# A helical minibinder against an olive replication protein A OB fold

The starting design was a 72-residue minibinder that laid two helices against the replication protein A 70 kDa DNA-binding subunit B/D first OB fold domain-containing protein of Olea europaea subsp. europaea.

Target sequence: MAAPHKFILQISASKTNWSVKVIVVRKQFPKTARNSNSRYQNLTLMDLERKEITATMYDANITALNNQFELGKTNIVSNATVKDFKSEFRSFPEQKMWNVTGRTNVEELNEDNLNVMFSKFELTAFK

Starting binder: MSEEERKRYEAELRELKRKLQELMKDYEREMEEYKKRGELTKEVREELEREYEEKEEKIEDMIAEVIGKLMQ

The predicted pose of the binder on its target:
């Protein structure tokens, strides 16, 4: 059985086999990278401790995960690649981000236990 | 917060999400039109992205505020 879900601040680049319950609080439009034809899409995810992290999807993953990552939806995100922000984009030292890769699992939640706050928001917004 | 307040924020969130979806459709339509005409140069693409990023960010900031209220 899977280990207990963690919180964003517990996740480091060396950690494996982790999962975090998150809600999508921002979903930017897809953009083209300045120096290539690669496309990317940034999300802001928030955990139950109200900590936020930027998650980036690239290329085919943008389309593949479009329905899972919608504003106000709650998901379990597992094993995204943890990166430091580039120094020129950082708001503070040690600020991290997540890259969504082919190893990342994203599972939509409809639970009503520890997600009561998120579930109230999600249920109300769609009814 | 009161039930009336919560319902007002929920209605505002739905309207903001609708506006964001409309903006996204406008963005995709313009991008596709330039592409069909063979006019989607790097410069045109970057200008469209900048224009829509400004509009998107305003709506996204309002959404973030409303979500924050609803989760208190």
């Amino acid at each position: 059985m899977a280990a207990p879900h963690k919180f964003i601040l517990q996740i480091s680049a060396s950690k494996t086999n982790w999962s975090v319950k998150v809600i999508v609080v921002r979903k930017q439009f897809p953009k083209t990278a300045r120096n290539s034809n690669s496309r990317y899409q940034n999300l802001t995810l928030m955990d139950l401790e109200r900590k936020e992290i930027t998650a980036t999807m690239y290329d085919a993953n943008i389309t593949a995960l479009n329905n899972q990552f919608e504003l106000g939806k709650t998901n379990i995100v597992s094993n995204a690649t943890v990166k430091d922000f580039k120094s020129e984009f950082r708001s503070f030292p040690e600020q991290k981000m997540w890259n969504v890769t082919g190893r990342t699992n994203v599972e939509e939640l409809n639970e009503d236990n520890l997600n009561v706050m998120f579930s109230k928001f999600e249920l109300t917004a769609f009814k | 917060m009161s039930e009336e307040e919560r319902k007002r924020y929920e209605a505002e969130l739905r309207e903001l999400k609708r506006k964001l979806q409309e903006l996204m459709k406008d963005y995709e339509r313009e991008m596709e039109e330039y592409k069909k005409r063979g006019e989607l140069t790097k410069e045109v693409r970057e200008e469209l992205e900048r224009e829509y990023e400004e509009k998107e960010e305003k709506i996204e900031d309002m959404i973030a505020e409303v979500i924050g209220k609803l989760m208190q």

On binder helix 1, Leu20, Leu23 and Met24 gathered around target Phe29. On helix 2, Glu49, Glu53, Glu56, Glu60 and Asp61 followed the target's strand and loop from Arg26 to Thr32, while Ile63, Ile67 and Met71 met hydrophobic side chains.

All structures were computed, and all effects on binding were read from those models rather than measured. Each design was built on the baseline, the best design up to that point. Residues belong to the binder unless marked as the target's.

## The target's Phe29 loop

What Leu20→Ala produced was weaker predicted binding. Leu20 had rested on target Phe29, and the alanine design could not be placed reliably. A methyl group was probably too short to cover the ring.

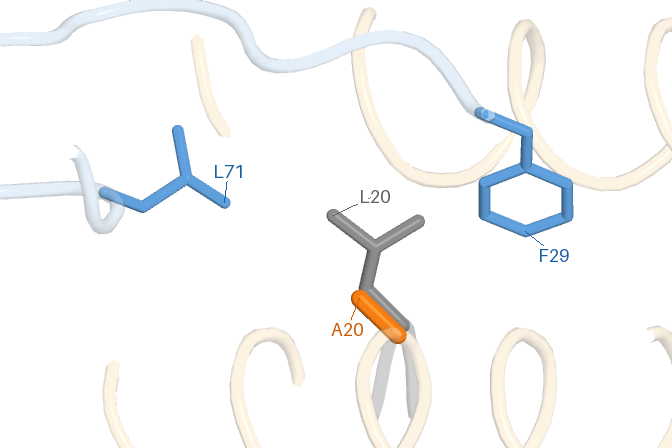
Leu20→Ala near target Phe29 and Leu71, with the old side chain gray, the new one orange and target residues blue. In every panel, a dashed line is a polar contact in that particular model; the text counts only contacts that most of the models share.

Checked Leu23→Ile with Lys42→Arg in silico; it looked like a wash, and the baseline stayed. Isoleucine kept the hydrophobic contact with target Phe29. Position 42 lost its faint touch on target Arg34, and Met24 slipped off target Pro30, at no evident net cost.

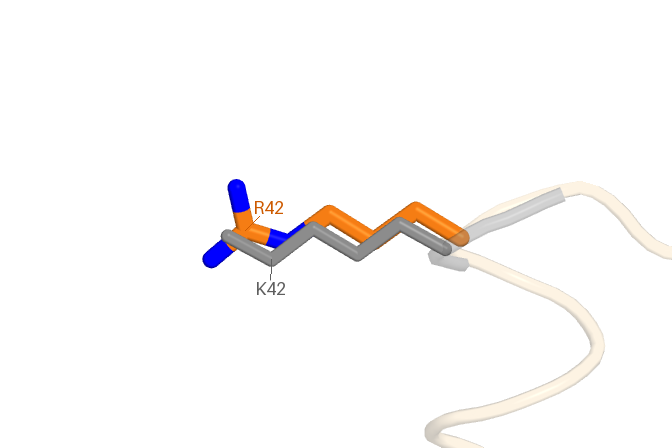
Lys42→Arg, with the old binder laid onto the new pose and no target residue close enough to draw.

Modelled Glu56→Met; the verdict was strongly detrimental. Glu56 had lain against target Gln28 and Phe29 and hydrogen-bonded to the latter's backbone. Methionine left no dependable binding mode, plausibly because it offered bulk without the oxygen atoms to accept that bond.

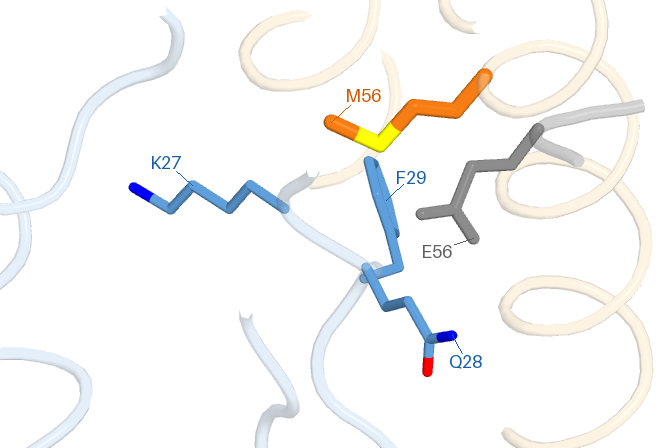
Glu56→Met beside target Lys27, Gln28 and Phe29.

Tyr27→Ala with Glu49→Met produced much weaker predicted binding. Tyr27 had only grazed target Phe29 and Pro30, whereas Glu49 had hydrogen-bonded to the backbone and side chain of target Thr32. The complex became uncertain, and either loss could have been responsible.

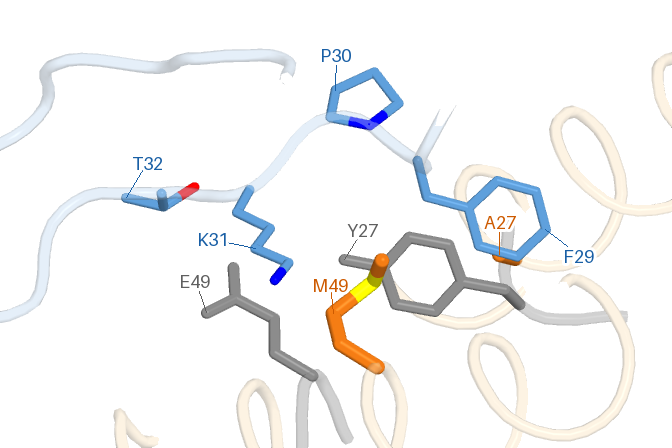
Glu49→Met and Tyr27→Ala along target Phe29, Pro30, Lys31 and Thr32.

Checked Met24→Glu with Glu49→Gln in silico; it looked like a large upgrade and became the baseline. Glu24 held target Phe29 but not Pro30. Gln49 kept the backbone bond to target Thr32, lost the side-chain bond and settled against target Lys31, which gained a salt bridge from Glu56. A neutral amide may have suited this acid-rich helix face, though the credit could not be divided.

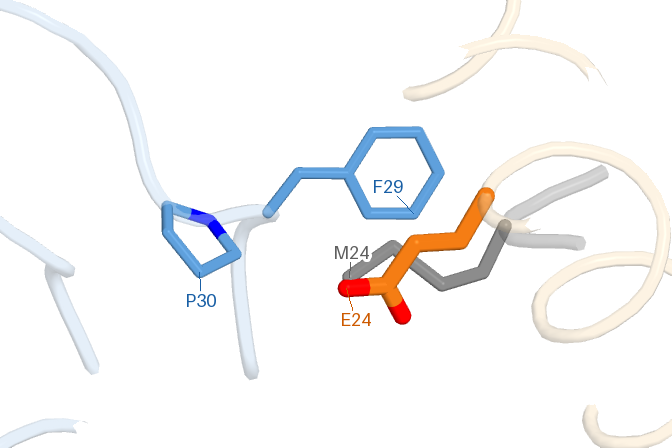
Met24→Glu next to target Phe29 and Pro30.

Modelled Glu10→Gln with Leu20→Ala; the verdict was detrimental. Position 10 made no lasting contact in either form, while Ala20 only skimmed target Phe29. Lost cover of the ring was again the likely cause.

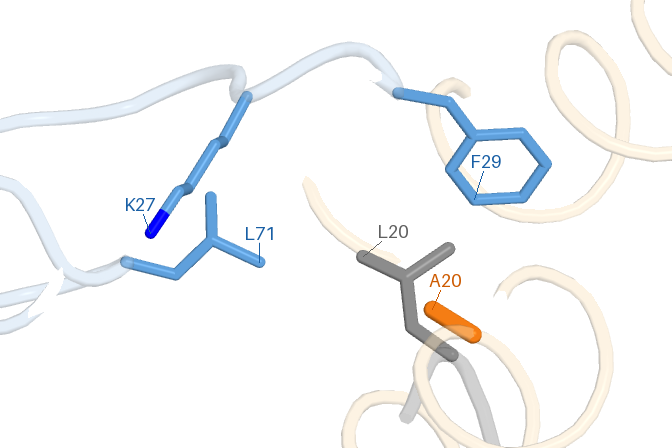
Leu20→Ala with target Lys27, Phe29 and Leu71.

## Along helix 2 and its flanks

What Gln49→Glu with Ile67→Val produced was far weaker predicted binding. Gln49 had engaged target Lys31 and Thr32, and Ile67 had sat on target Val25 and Leu114. With both ends of the interface altered, no trustworthy placement remained to show which mattered more.

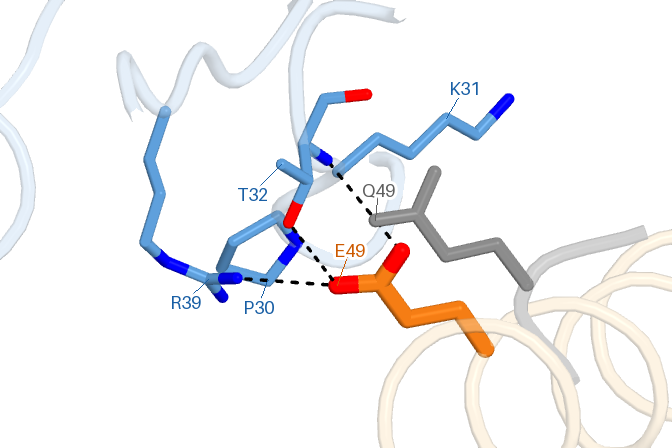
Gln49→Glu among target Pro30, Lys31, Thr32 and Arg39.

Checked Glu46→Met with Gln49→Tyr in silico; it looked like a severe downgrade. Position 46 still just brushed target Arg34. Tyr49 kept the glutamine's contacts and added packing and a hydrogen bond with target Thr32, but Glu53 stopped leaning on target Lys31. The bulky ring may have disturbed its neighbour, although the contacts hardly explained so large a drop.

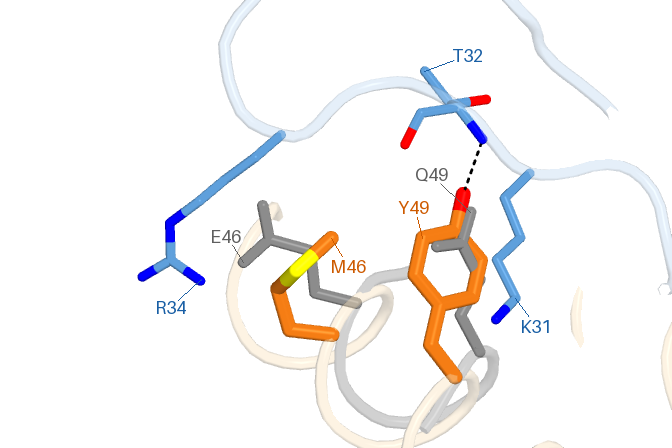
Gln49→Tyr and Glu46→Met facing target Lys31, Thr32 and Arg34.

Modelled Glu24→Trp with Asp61→Tyr; the verdict was detrimental. Trp24 spread beyond target Phe29 to Lys27 and Pro30. Tyr61 gave up the salt bridge to target Arg26, which paired with Glu60 instead. Losing the aspartate may have outweighed the wider packing.

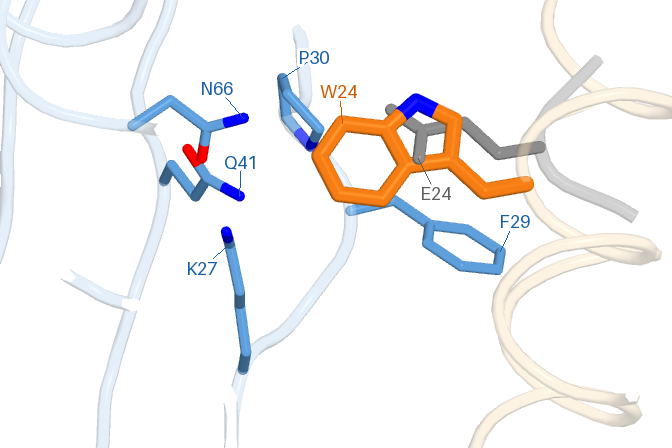
Glu24→Trp with target Lys27, Phe29, Pro30, Gln41 and Asn66.

Asp61→Glu with Leu70→Trp produced much weaker predicted binding. Trp70 kept target Leu114 and added Phe118, while Arg6 bonded to target Asn115 and Leu13 reached target Leu114. Despite its unchanged charge, Glu61 lost target Arg26 to Glu60. The bridge may have needed aspartate's shorter reach, or the indole may have reseated the helix.

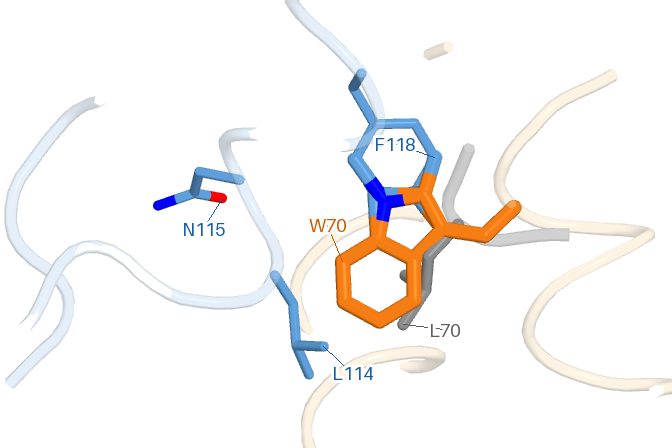
Leu70→Trp beside target Leu114, Asn115 and Phe118.

Checked Gln49→Glu with Glu56→Met in silico; it looked like a major downgrade. The binder found no convincing position. Methionine could supply neither the backbone bond to target Phe29 nor the salt bridge to target Lys31, and its earlier result suggested it could account for the drop alone.

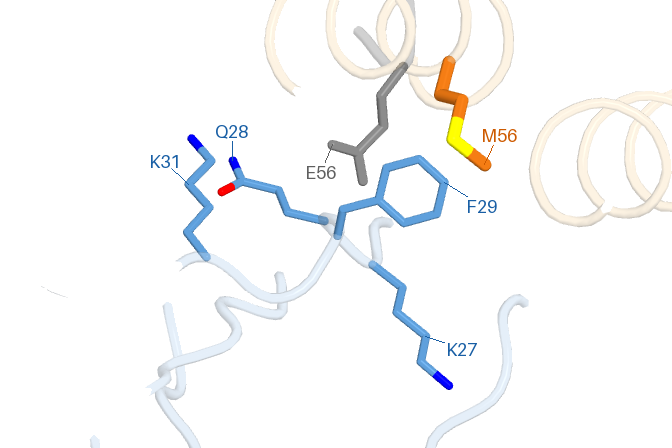
Glu56→Met near target Lys27, Gln28, Phe29 and Lys31.

Modelled Ile67→Val alone; the verdict was strongly detrimental. Ile67 had nestled against target Val25 and Leu114, but Val67 merely grazed target Phe118, and the binder shifted. Isoleucine's extra carbon apparently helped seat the helix on this hydrophobic patch.

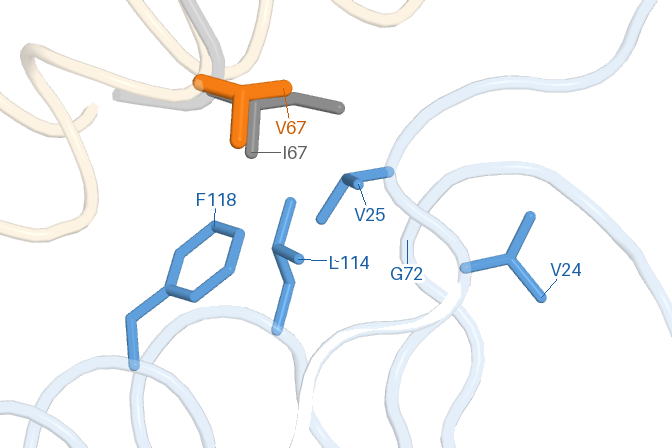
Ile67→Val among target Val24, Val25, Gly72, Leu114 and Phe118.

## The centre of the interface and helix 1

What Leu23→Ile with Glu56→Gln produced was far weaker predicted binding. Both original residues had touched target Phe29, and the new complex was unresolved. Ile23 had been tolerated in an earlier pair, which pointed to Gln56, similar in shape to glutamate but lacking the charge to pair with target Lys31.

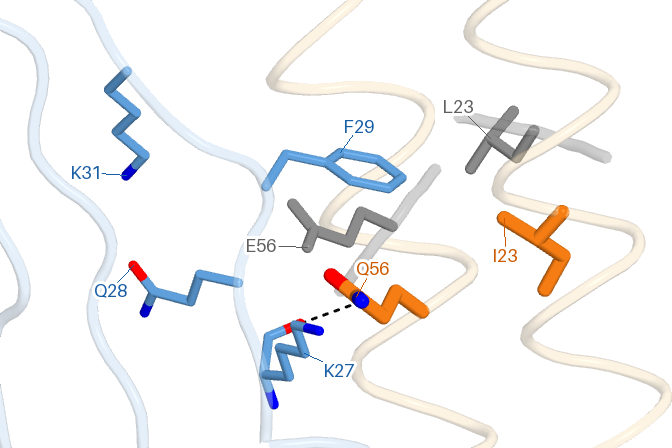
Glu56→Gln and Leu23→Ile around target Lys27, Gln28, Phe29 and Lys31.

Checked Lys17→Leu with Glu56→Gln in silico; it looked like a steep downgrade. No reliable arrangement emerged. Lys17 had lain along target Leu71 and hydrogen-bonded to its backbone, a bond leucine's side chain could not make. That may have compounded the loss of charge at position 56.

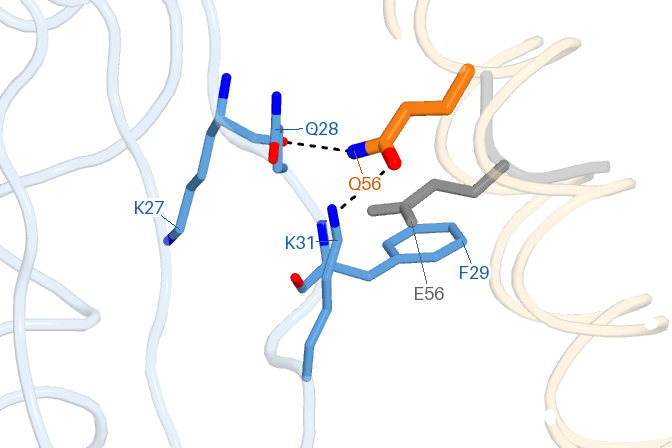
Glu56→Gln with target Lys27, Gln28, Phe29 and Lys31.

Modelled Arg6→Ser with Glu24→Tyr; the verdict was beneficial, and both entered the baseline. Position 6 traded a glancing contact with target Asn115 for one with Asn113. Tyr24 covered target Pro30 as well as Phe29. Aromatic rings stack well on proline, making tyrosine the likelier contributor, though it was not isolated and tryptophan had reached both residues in a poorer design.

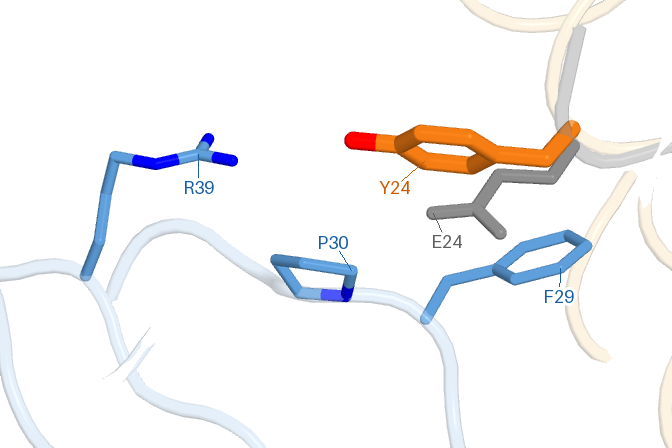
Glu24→Tyr near target Phe29, Pro30 and Arg39.

Glu56→Gln with Ile67→Val produced much weaker predicted binding. In this baseline, Glu56 had held target Gln28 and Phe29, and Ile67 had met target Val25 and Gly72. The binder's placement became doubtful, consistent with the earlier sensitivity of both positions.

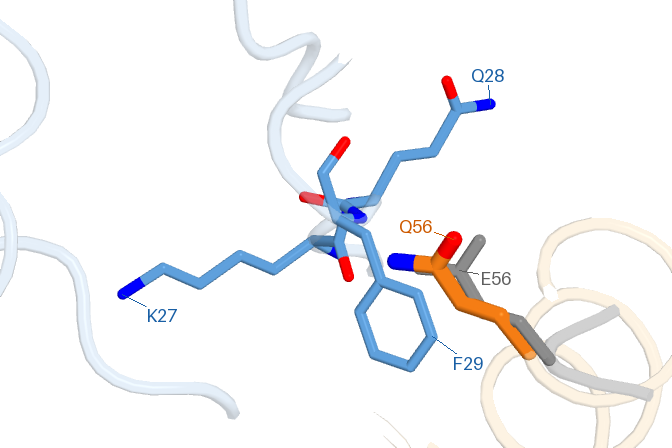
Glu56→Gln, laid onto the earlier design's pose, with target Lys27, Gln28 and Phe29.

## The rim and the target's Arg26 strand

Checked Glu28→His in silico; it looked like a large downgrade. Glu28 had made no persistent target contact, yet the histidine design could not be positioned with confidence. The contacts did not explain this; an effect on the binder's own helices or overall charge was possible.

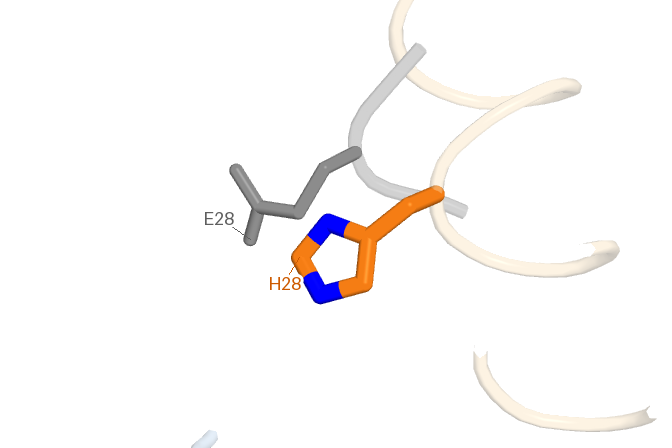
Glu28→His, with no target residue near enough to draw.

Modelled Glu60→Asn; the verdict was beneficial, and it was carried forward. Asn60 retained the glutamate's hydrogen bond to the backbone of target Lys27 and added packing against target Arg26. The shorter amide probably fitted more snugly beside the strand.

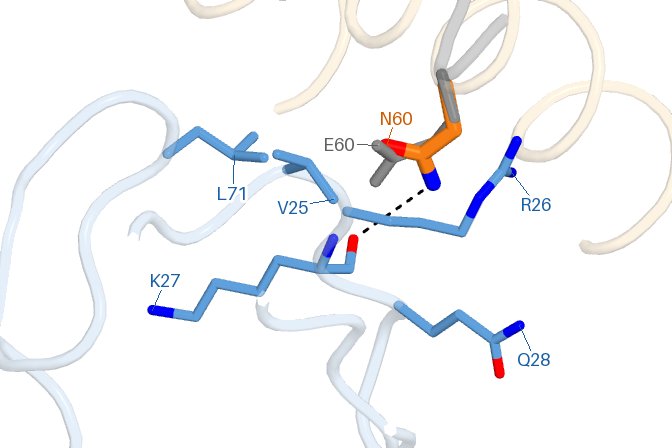
Glu60→Asn beside target Val25, Arg26, Lys27, Gln28 and Leu71.

What Gln21→Lys produced was essentially unaltered predicted binding, and it was not kept. Neither side chain steadily engaged the target, so the added charge presumably faced solvent.

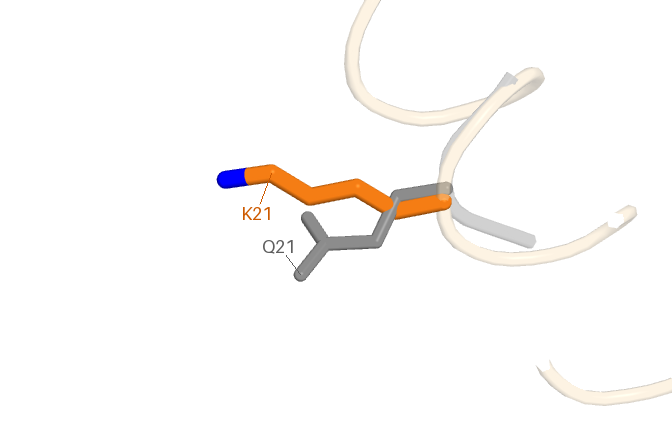
Gln21→Lys, with no target residue within drawing range.

## The whole interface

The best design carried Arg6→Ser, Met24→Tyr, Glu49→Gln and Glu60→Asn. It was predicted to bind far better than the start, with a confidently modelled interface.

Final binder: MSEEESKRYEAELRELKRKLQELYKDYEREMEEYKKRGELTKEVREELQREYEEKEEKINDMIAEVIGKLMQ

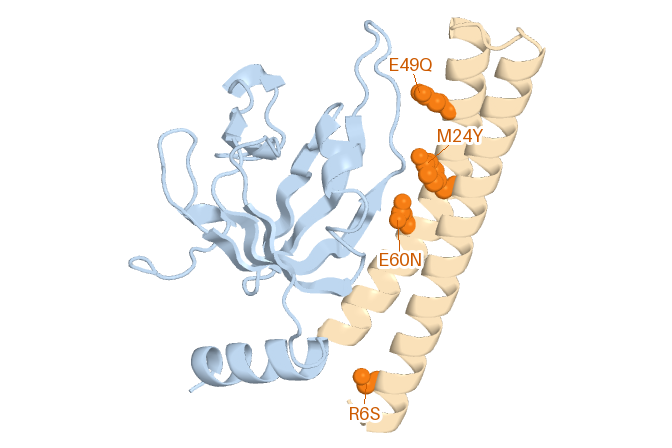
The final complex, with the target pale blue, the binder pale orange and side chains that differ from the start as orange spheres.

The predictions favored a binder that enclosed target Phe29 with Leu20, leucine or isoleucine at 23, and Tyr24, which also reached target Pro30. Alongside, they favored polar groups bonded to the target's backbone: Gln49 to target Thr32, Glu56 to target Phe29, Asn60 to target Lys27 and Lys17 to target Leu71. Acids matched the target's basic residues, with Glu46 at target Arg34, Glu53 and Glu56 at target Lys31, and Asp61 at target Arg26. Ile63, Ile67, Leu70 and Met71 covered the hydrophobic surface around target Leu71, Val25, Leu114 and Phe118.

The predictions disfavored shrinking Leu20 or Ile67, replacing Glu56 with a neutral residue, and putting histidine at 28. Designs that replaced Asp61 or put methionine or tyrosine at 49 also fared worse, though always with a second substitution. Extra contacts from large aromatic residues did not ensure a gain, and the models favored added packing only where the surrounding contacts largely survived.